The target is peptide-methionine (S)-S-oxide reductase from Gammaproteobacteria.

Target sequence: METIGLGGSCHWCTEAIFRSLKGVREVEQGWLSAQGLDGMSEGILVRFDPAGIDLYTLIQIHLHTHSCTSNHSLRHRYRSAVYAFSPEQQRASQICLKALQSEFEHPVLTEALRFDAFEPSRQALQDYFYRNPQRPFCQVRISPKLSFLLKQFGAYVDGNKRQVIEQSVVDSDADSAVSPDTSSATESANL

Starting minibinder: MISFSKQKLFLKAMLEFYEENEDDDPKPDDGFNPKKFKSELKALLKELEEMEKNGEKENWEDIF

Folding the sequences together gives this model.
Amino acid sequence: METIGLGGSCHWCTEAIFRSLKGVREVEQGWLSAQGLDGMSEGILVRFDPAGIDLYTLIQIHLHTHSCTSNHSLRHRYRSAVYAFSPEQQRASQICLKALQSEFEHPVLTEALRFDAFEPSRQALQDYFYRNPQRPFCQVRISPKLSFLLKQFGAYVDGNKRQVIEQSVVDSDADSAVSPDTSSATESANL
Amino acid sequence: MISFSKQKLFLKAMLEFYEENEDDDPKPDDGFNPKKFKSELKALLKELEEMEKNGEKENWEDIF
Repeated sequence: METIGLGGSCHWCTEAIFRSLKGVREVEQGWLSAQGLDGMSEGILVRFDPAGIDLYTLIQIHLHTHSCTSNHSLRHRYRSAVYAFSPEQQRASQICLKALQSEFEHPVLTEALRFDAFEPSRQALQDYFYRNPQRPFCQVRISPKLSFLLKQFGAYVDGNKRQVIEQSVVDSDADSAVSPDTSSATESANL
Repeated sequence: MISFSKQKLFLKAMLEFYEENEDDDPKPDDGFNPKKFKSELKALLKELEEMEKNGEKENWEDIF
């Protein structure tokens, strides 16, 4: 059993991606800090069985599921990082990041940082996607990322989760075809 | 690629969410600061509306 932190995009999206994987035992959504850096950034903690899914694959999926080559305006809130729990894990993560650079046309900005602290999101926000995939945020932002996950990394997706993801992608496409006024009128305060 | 119309709807929904949850989680100013984040979301919405008005193709990077 190993633990890593991952950040780079909205932690609701990152949570859903990693909760979908075989070999991932636990995901906690929250905020991460790194040794020697100020501030907390959105992220997740992933507890995984290396015999079921390895560090390289977790980092590979992470790089392909957030804009890891973009220094966009919210990068301070969405620090692109792997948060390592030991110097050995940090070095292994750096090796993975270097090996994965060839899969991207531009320099990967993701850093292997040393974990400092984690502040969990309030309990009502944990497991955001799987509790209710029908929420607007899930349909607009999360389902497209999970559709990509199925297409490119489907062999790593938990079989029990695949059907939920497939249904959410179908529902997201159907909502796009429904009247524009319907989606803006209901539950406007609910993401 | 998410359409301008969908991205605008999403940004407006996020702004409403953080309006209602502004004081839920006291964090350091640069980490989880609802007022700062709302200001950043408003800036993104304005940028997106200007791109749409100017007839630019949707090339807005997925930052979420």

All structures and changes in binding here are computed predictions, and none has been confirmed by measurement.

## Step 1: Two loop positions

The first swaps in the binder are K27→F + G31→K. K27 only grazes target E119, and G31 target M40. In this variant, the predicted bond with the target is about as strong as in the starting design, which remains the current lead. Neither new side chain finds a lasting partner, suggesting that both lie at the fringe of the interface.

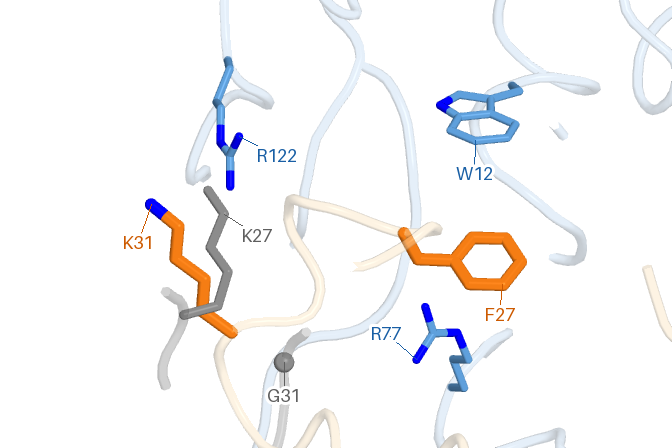
G31→K + K27→F near target W12, R77 and R122, with the old binder overlaid on the new pose, old side chains gray, new ones orange and target residues blue. Only one of the repeated predictions is pictured each time, with dashes for its possible hydrogen bonds; the text follows the consensus of the predictions, so the two can differ.

## Step 2: Longer loop side chains

In D25→E + N33→R, the old aspartate just brushes target W31, and the asparagine has no stable contact. Predicted affinity is improved, and both swaps enter the current lead.

Binder E25 rests against target W31 and forms a salt bridge with target R77, while binder R33 stays unengaged. Glutamate's extra methylene probably supplies useful reach, though the swaps are not tested separately.

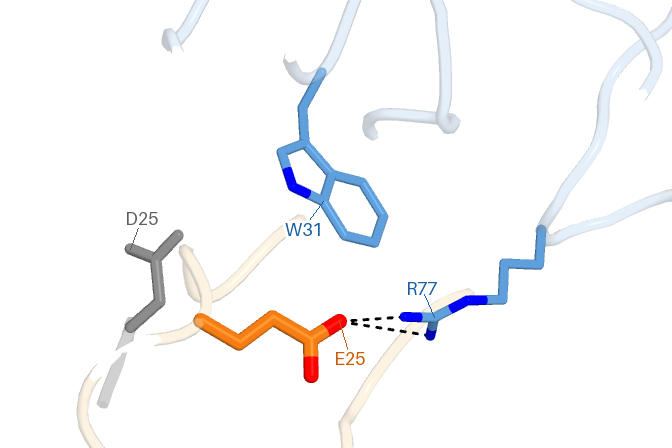
D25→E beside target W31 and R77.

## Step 3: First helix and tail

M14→H + E61→D replaces a first-helix methionine lying against target F137 and L191, and a tail glutamate with no regular partner. We'd expect binding to be weaker than the current lead's.

The binder shifts. Its H14 keeps target F137 but loses L191, while its D61 hydrogen-bonds to target S70. A polar ring may suit the hydrophobic patch less well than flexible methionine, but either swap could be responsible.

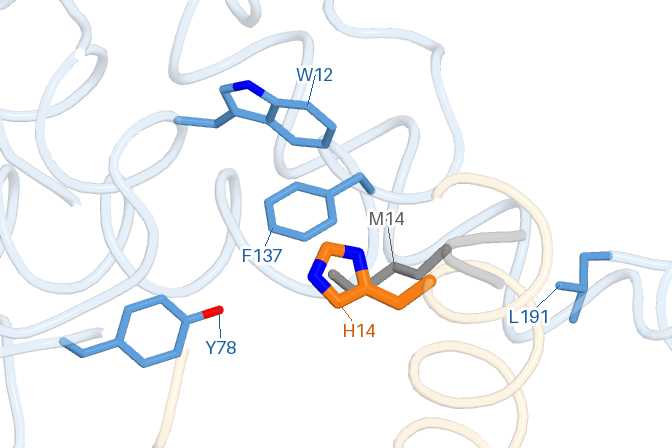
M14→H with target W12, Y78, F137 and L191.

## Step 4: One swap in each helix

Next is F10→I + M51→Q. F10 sits against target F137, V140 and R141, while M51 has no sustained contact. Applied to this binder, the pair yields a predicted equivalent of the current lead and is not kept.

Binder I10 touches target P136, F137 and V140, so a branched hydrophobic side chain appears adequate in this pose. Binder Q51 remains unengaged.

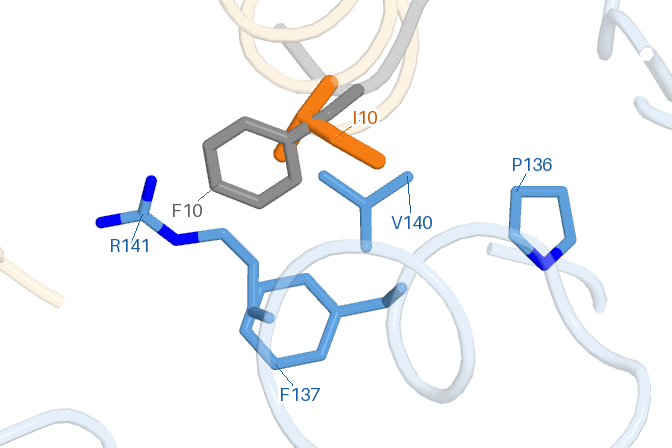
F10→I with target P136, F137, V140 and R141.

## Step 5: Three aromatic residues

F17→H + F32→A + W60→P alters the first helix and two loop positions. F17 contacts target W12, L125 and L191, F32 lies against target W31 and R77, and W60 skims target R141. Given these swaps, the binder will likely bind the target far better, and this becomes the current lead.

The pose changes. Binder H17 keeps target W12 and both touches and hydrogen-bonds to target Y128, while binder A32 and P60 make no lasting contact. Along the helix, binder L9, A13 and M14 pick up target V140, F137 and C10 respectively. Histidine offers a flat face for tryptophan and a polar nitrogen for tyrosine, which plausibly helps. Removing two bulky loop residues may also let the helix settle, so the credit belongs to the set.

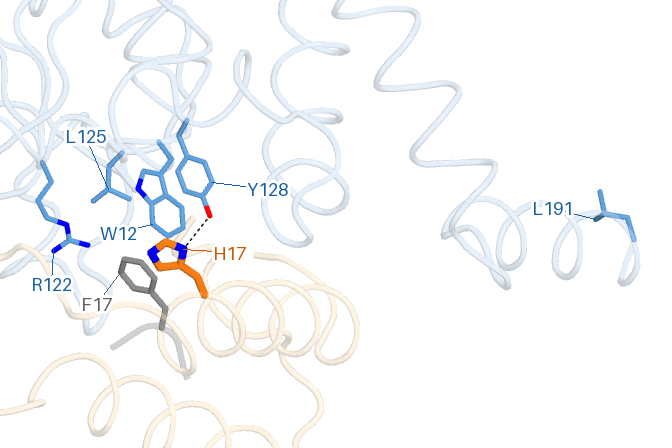
F17→H among target W12, R122, L125, Y128 and L191.

## Step 6: Positions 10 and 61

F10→I + E61→D acts on the new pose, where F10 touches target V140 and R141, and E61 hydrogen-bonds to target S70 and the H72 backbone. Introduce the pair and what you get is a predicted decline in binding.

Binder I10 adds target F137, which binder F64 loses. Binder D61 keeps the bond to target S70 but not to the H72 backbone, perhaps because aspartate is too short. Either change could account for the decline.

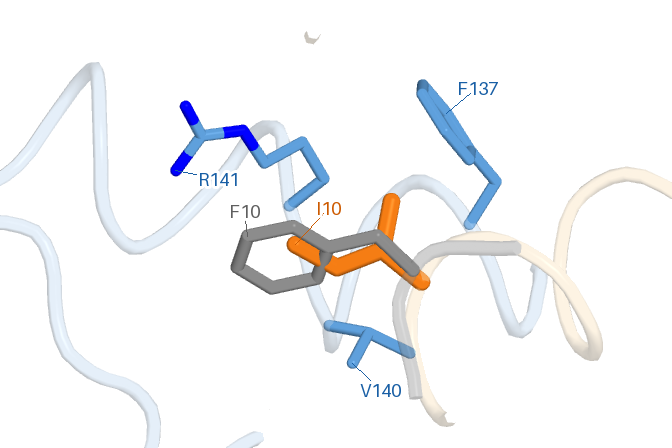
F10→I beside target F137, V140 and R141.

## Step 7: Rings on the first helix

In F10→Y + Y18→G, F10 starts against target V140 and R141, while Y18 leans on target W12 and hydrogen-bonds to target R77. In this variant, the modelled bond with the target is far weaker than in the current lead.

Binder Y10 retains the phenylalanine's partners, whereas G18 loses both of the tyrosine's. Glycine is the likelier cause, since it removes the ring and hydroxyl and also tends to destabilize helices.

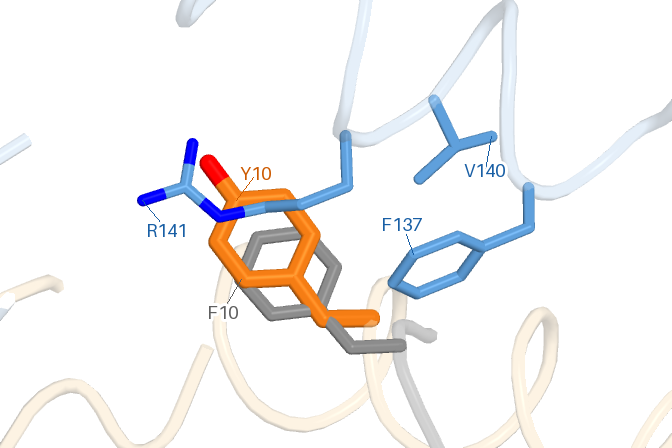
F10→Y with target F137, V140 and R141.

## Step 8: Two histidines

M14→H + N21→H replaces a methionine nestled against target C10, W12 and F137, and a loop asparagine that grazes target R122. Predicted affinity is severely compromised.

Binder H14 loses target W12. Binder H21 reaches target L125, but neighbouring E22 gives up its backbone hydrogen bond to target R122, and the first helix loses target P136. As in step 3, histidine may fit the methionine's site poorly, though position 21 could contribute too.

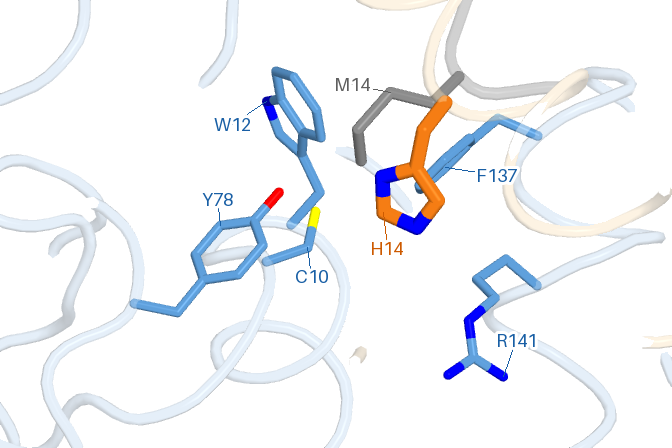
M14→H among target C10, W12, Y78, F137 and R141.

## Step 9: Positions 13 and 24

The swaps are A13→F + D24→T. A13 lies against target P136 and F137. D24 touches target S121, R122 and L125, holds R122 through a salt bridge and a hydrogen bond to its backbone, and bonds through its own backbone to target W31. We'd expect binding to be far weaker than the current lead's.

No reliable bound arrangement emerges, so new contacts cannot be assigned. Crowding at the helix face and loss of the loop's charge pair are both plausible causes.

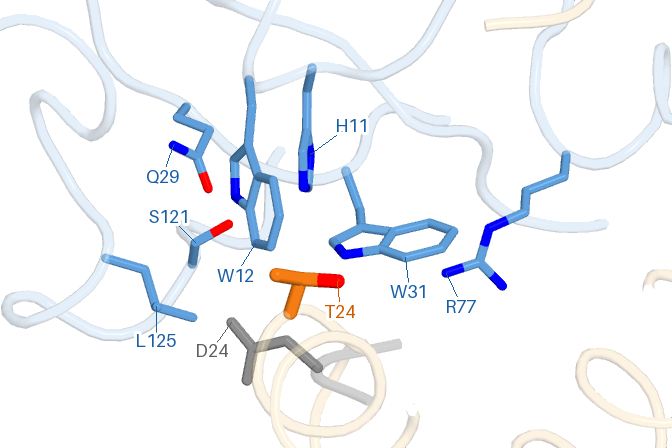
D24→T with target H11, W12, Q29, W31, R77, S121 and L125.

## Step 10: An asparagine and two glutamates

In N21→H + E52→D + E56→V, N21 lightly touches target R122, and neither glutamate has a regular target partner. Applied to this binder, the set yields a much looser predicted complex.

None of the new residues engages the target, yet the binder moves, separating its A13 from target P136 and its M14 from target C10. Contacts at the swapped positions do not explain the drop. N21→H is shared with step 8, which makes it suspect without isolating it.

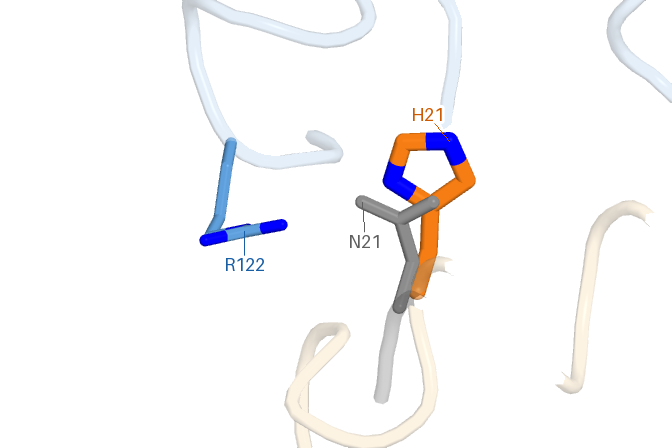
N21→H near target R122.

## Step 11: Early in the first helix

Q7→K + F10→I changes a glutamine without stable contacts and the ring lying on target V140 and R141. Given these swaps, the binder will likely bind the target far worse.

Binder I10 keeps only target R141. The pose shifts, taking binder A13 off target P136 and F137, and binder M14 off target C10. A displaced helix seems the likely reason, although which swap moves it is unclear.

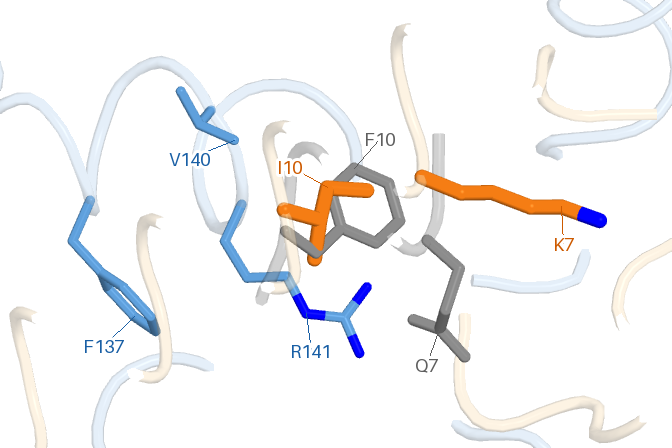
F10→I + Q7→K with target F137, V140 and R141.

## Step 12: Positions 17 and 25

H17→F + E25→D restores two starting residues. H17 touches target W12 and hydrogen-bonds to target Y128, while E25 lies on target W31 and pairs with target R77. Introduce these swaps and what you get is a steep decline in computed binding.

Binder F17 touches only target L191, and binder D25 keeps target W31 without the salt bridge. This supports a role for these positions in the earlier gains, without dividing the credit.

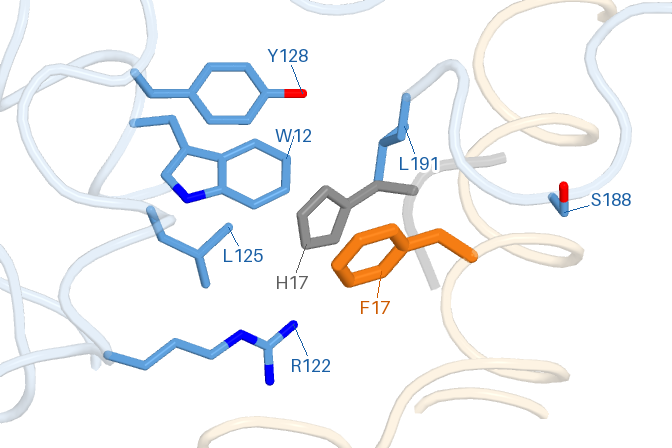
H17→F among target W12, R122, L125, Y128, S188 and L191.

## Step 13: Central loop and tail

E25→D + E61→A + F64→L trims three side chains. E25 engages target W31 and R77, and E61 target S70 and H72. F64 rests on target Y78, F137 and R141, its backbone bonded to target K145. In this variant, the predicted bond with the target is far weaker than in the current lead.

Binder D25 loses the salt bridge, and A61 merely brushes target S70. Binder L64 keeps target Y78, but loses F137 and moves its backbone bond to target R141. These losses probably add up.

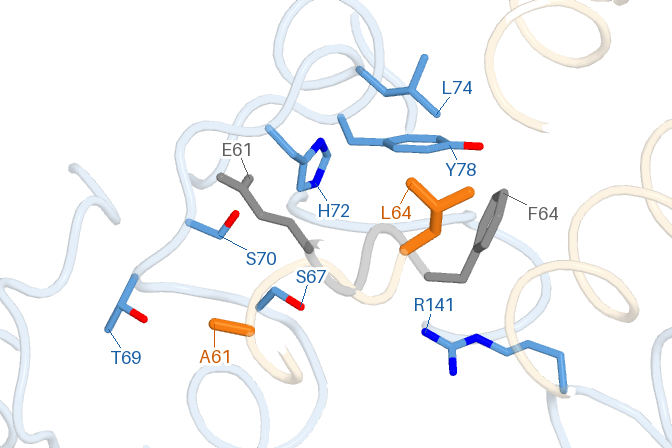
F64→L + E61→A with target S67, T69, S70, H72, L74, Y78 and R141.

## Step 14: Moving a negative charge

F10→D + E25→M replaces the ring on target V140 and R141 and the glutamate on target W31 and R77. Predicted affinity is essentially unaltered, and the current lead stays.

Binder D10 forms a salt bridge with target R141, while binder M25 keeps target W31 but cannot pair with R77. One salt bridge may offset the other, or a long, flexible side chain may supply much of what position 25 needs.

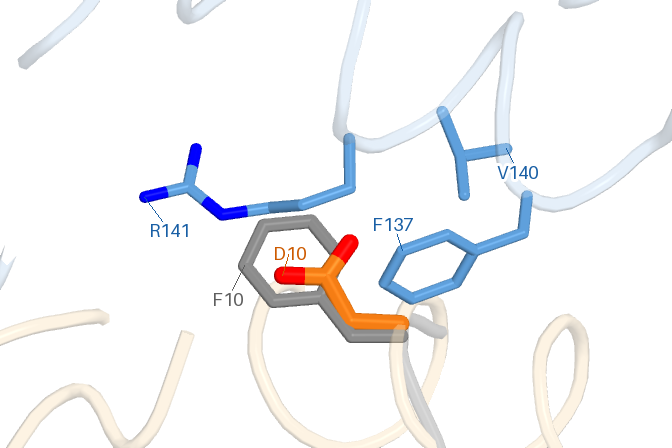
F10→D beside target F137, V140 and R141.

## Step 15: Near the N-terminus

In S3→P + F10→I + A13→F, S3 has no lasting contact, F10 touches target V140 and R141, and A13 touches target P136 and F137. We'd expect binding to be weaker than the current lead's.

Binder I10 adds target P136 and F137, and binder F13 meets target W12 and F137. However, the pose shifts, and binder L9, M14 and E16 lose target V140, C10 and P136 respectively. Bulk at position 13 may push the helix out of place, consistent with step 9.

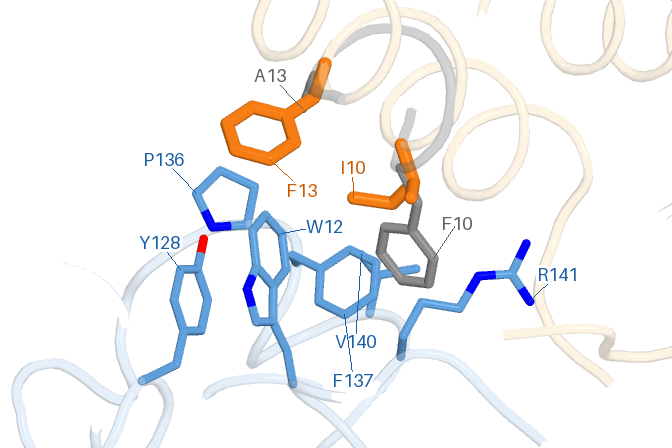
F10→I + A13→F with target W12, Y128, P136, F137, V140 and R141, the old binder overlaid on the new pose.

## Step 16: Two loop acids

E22→Y + D24→M replaces two partners of target R122. E22 bonds to it through the binder backbone, while D24 forms a salt bridge with it and also contacts target W31, S121 and L125. Applied to this binder, the pair is predicted to yield far looser binding.

Binder Y22 finds no partner, M24 scarcely reaches target L125, and binder D23 loses its salt bridge to target R77. Uncharged replacements probably unsettle the acidic loop's fit against these arginines.

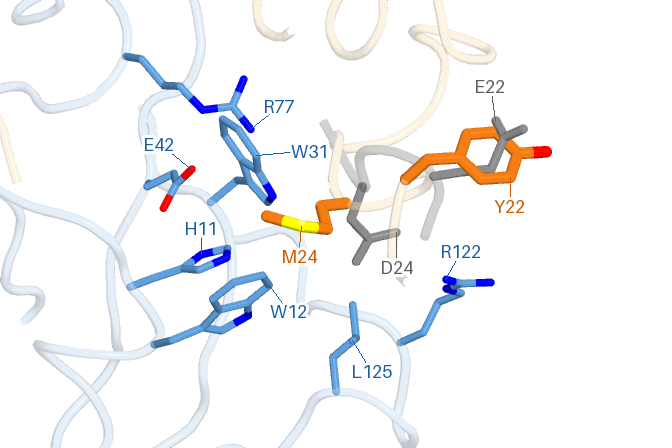
D24→M + E22→Y with target H11, W12, W31, E42, R77, R122 and L125.

## Step 17: One helical turn apart

In F10→I + M14→H, F10 starts on target V140 and R141, and M14 on target C10, W12 and F137. Given these swaps, the binder will likely bind the target worse.

Binder I10 keeps the same partners, but H14 loses target C10. Farther along, binder H17 loses target Y128, and binder Y18 loses target W12. All three variants with H14 fare worse, suggesting that methionine helps seat this helix, though it is never swapped alone.

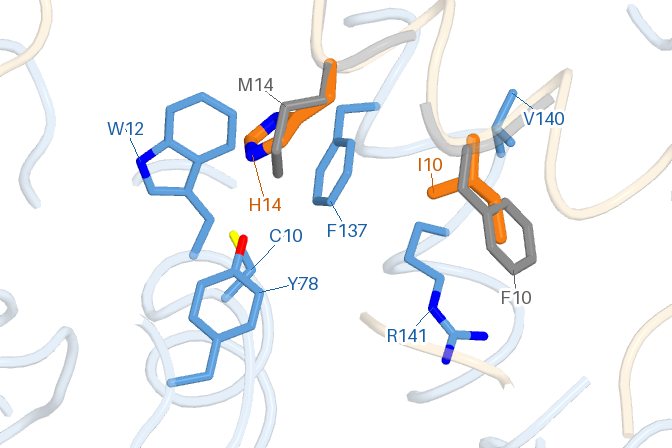
M14→H + F10→I with target C10, W12, Y78, F137, V140 and R141.

## Step 18: Positions 22 and 25

E22→D + E25→H changes the residue whose backbone bonds to target R122 and the one engaging target W31 and R77. Introduce the pair and what you get is a decline in predicted binding.

Binder D22 has no stable contact, and H25 keeps target W31 without the salt bridge. Losing a link to each arginine is the probable cost.

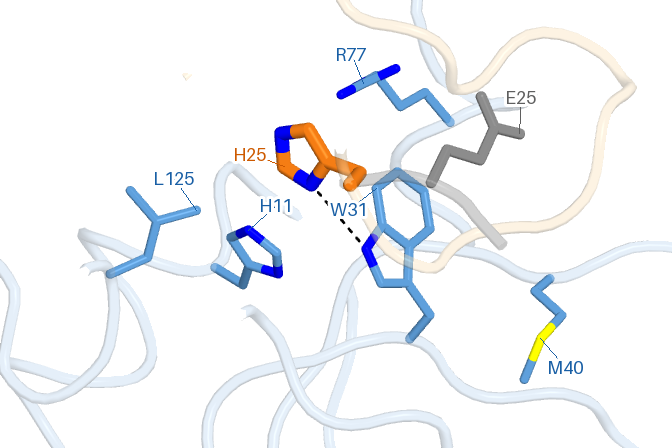
E25→H with target H11, W31, M40, R77 and L125.

## What the target wants

The best design overall comes from step 5 and carries F17→H + D25→E + F32→A + N33→R + W60→P. It is predicted to bind far better than the start, with a confidently modelled interface.

Final sequence: MISFSKQKLFLKAMLEHYEENEDDEPKPDDGARPKKFKSELKALLKELEEMEKNGEKENPEDIF

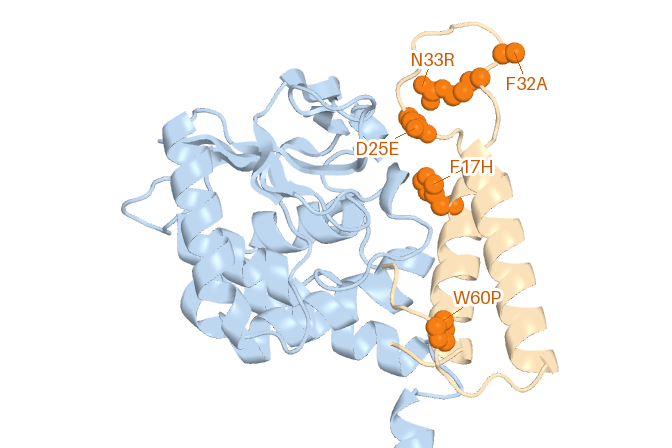
The final complex, with the target pale blue, the binder pale orange and side chains that differ from the start as orange spheres.

Because every step combines swaps, preferences at single positions are inferences. On the binder's first helix, the predictions favor small A13 against target P136 and F137, and flexible, hydrophobic M14 against target C10, W12 and F137. They also favor rings that can hydrogen-bond: binder H17 and Y18 both touch target W12 while bonding to target Y128 and R77 respectively.

In the central loop, they favor acidic residues facing target R122 and R77, particularly binder D24, with a long side chain such as glutamate at position 25. In the tail, they favor binder E61 reaching target S70 and H72, and aromatic F64 against target Y78, F137 and R141. Binder position 10 accepts isoleucine or aspartate in some combinations, with no predicted gain.

The predictions argue against bulk at binder position 13, histidine at 14 or 21, glycine at 18, uncharged residues at 24, and shorter side chains at 25, 61 or 64. They also caution against trading the first helix's placement for new local contacts.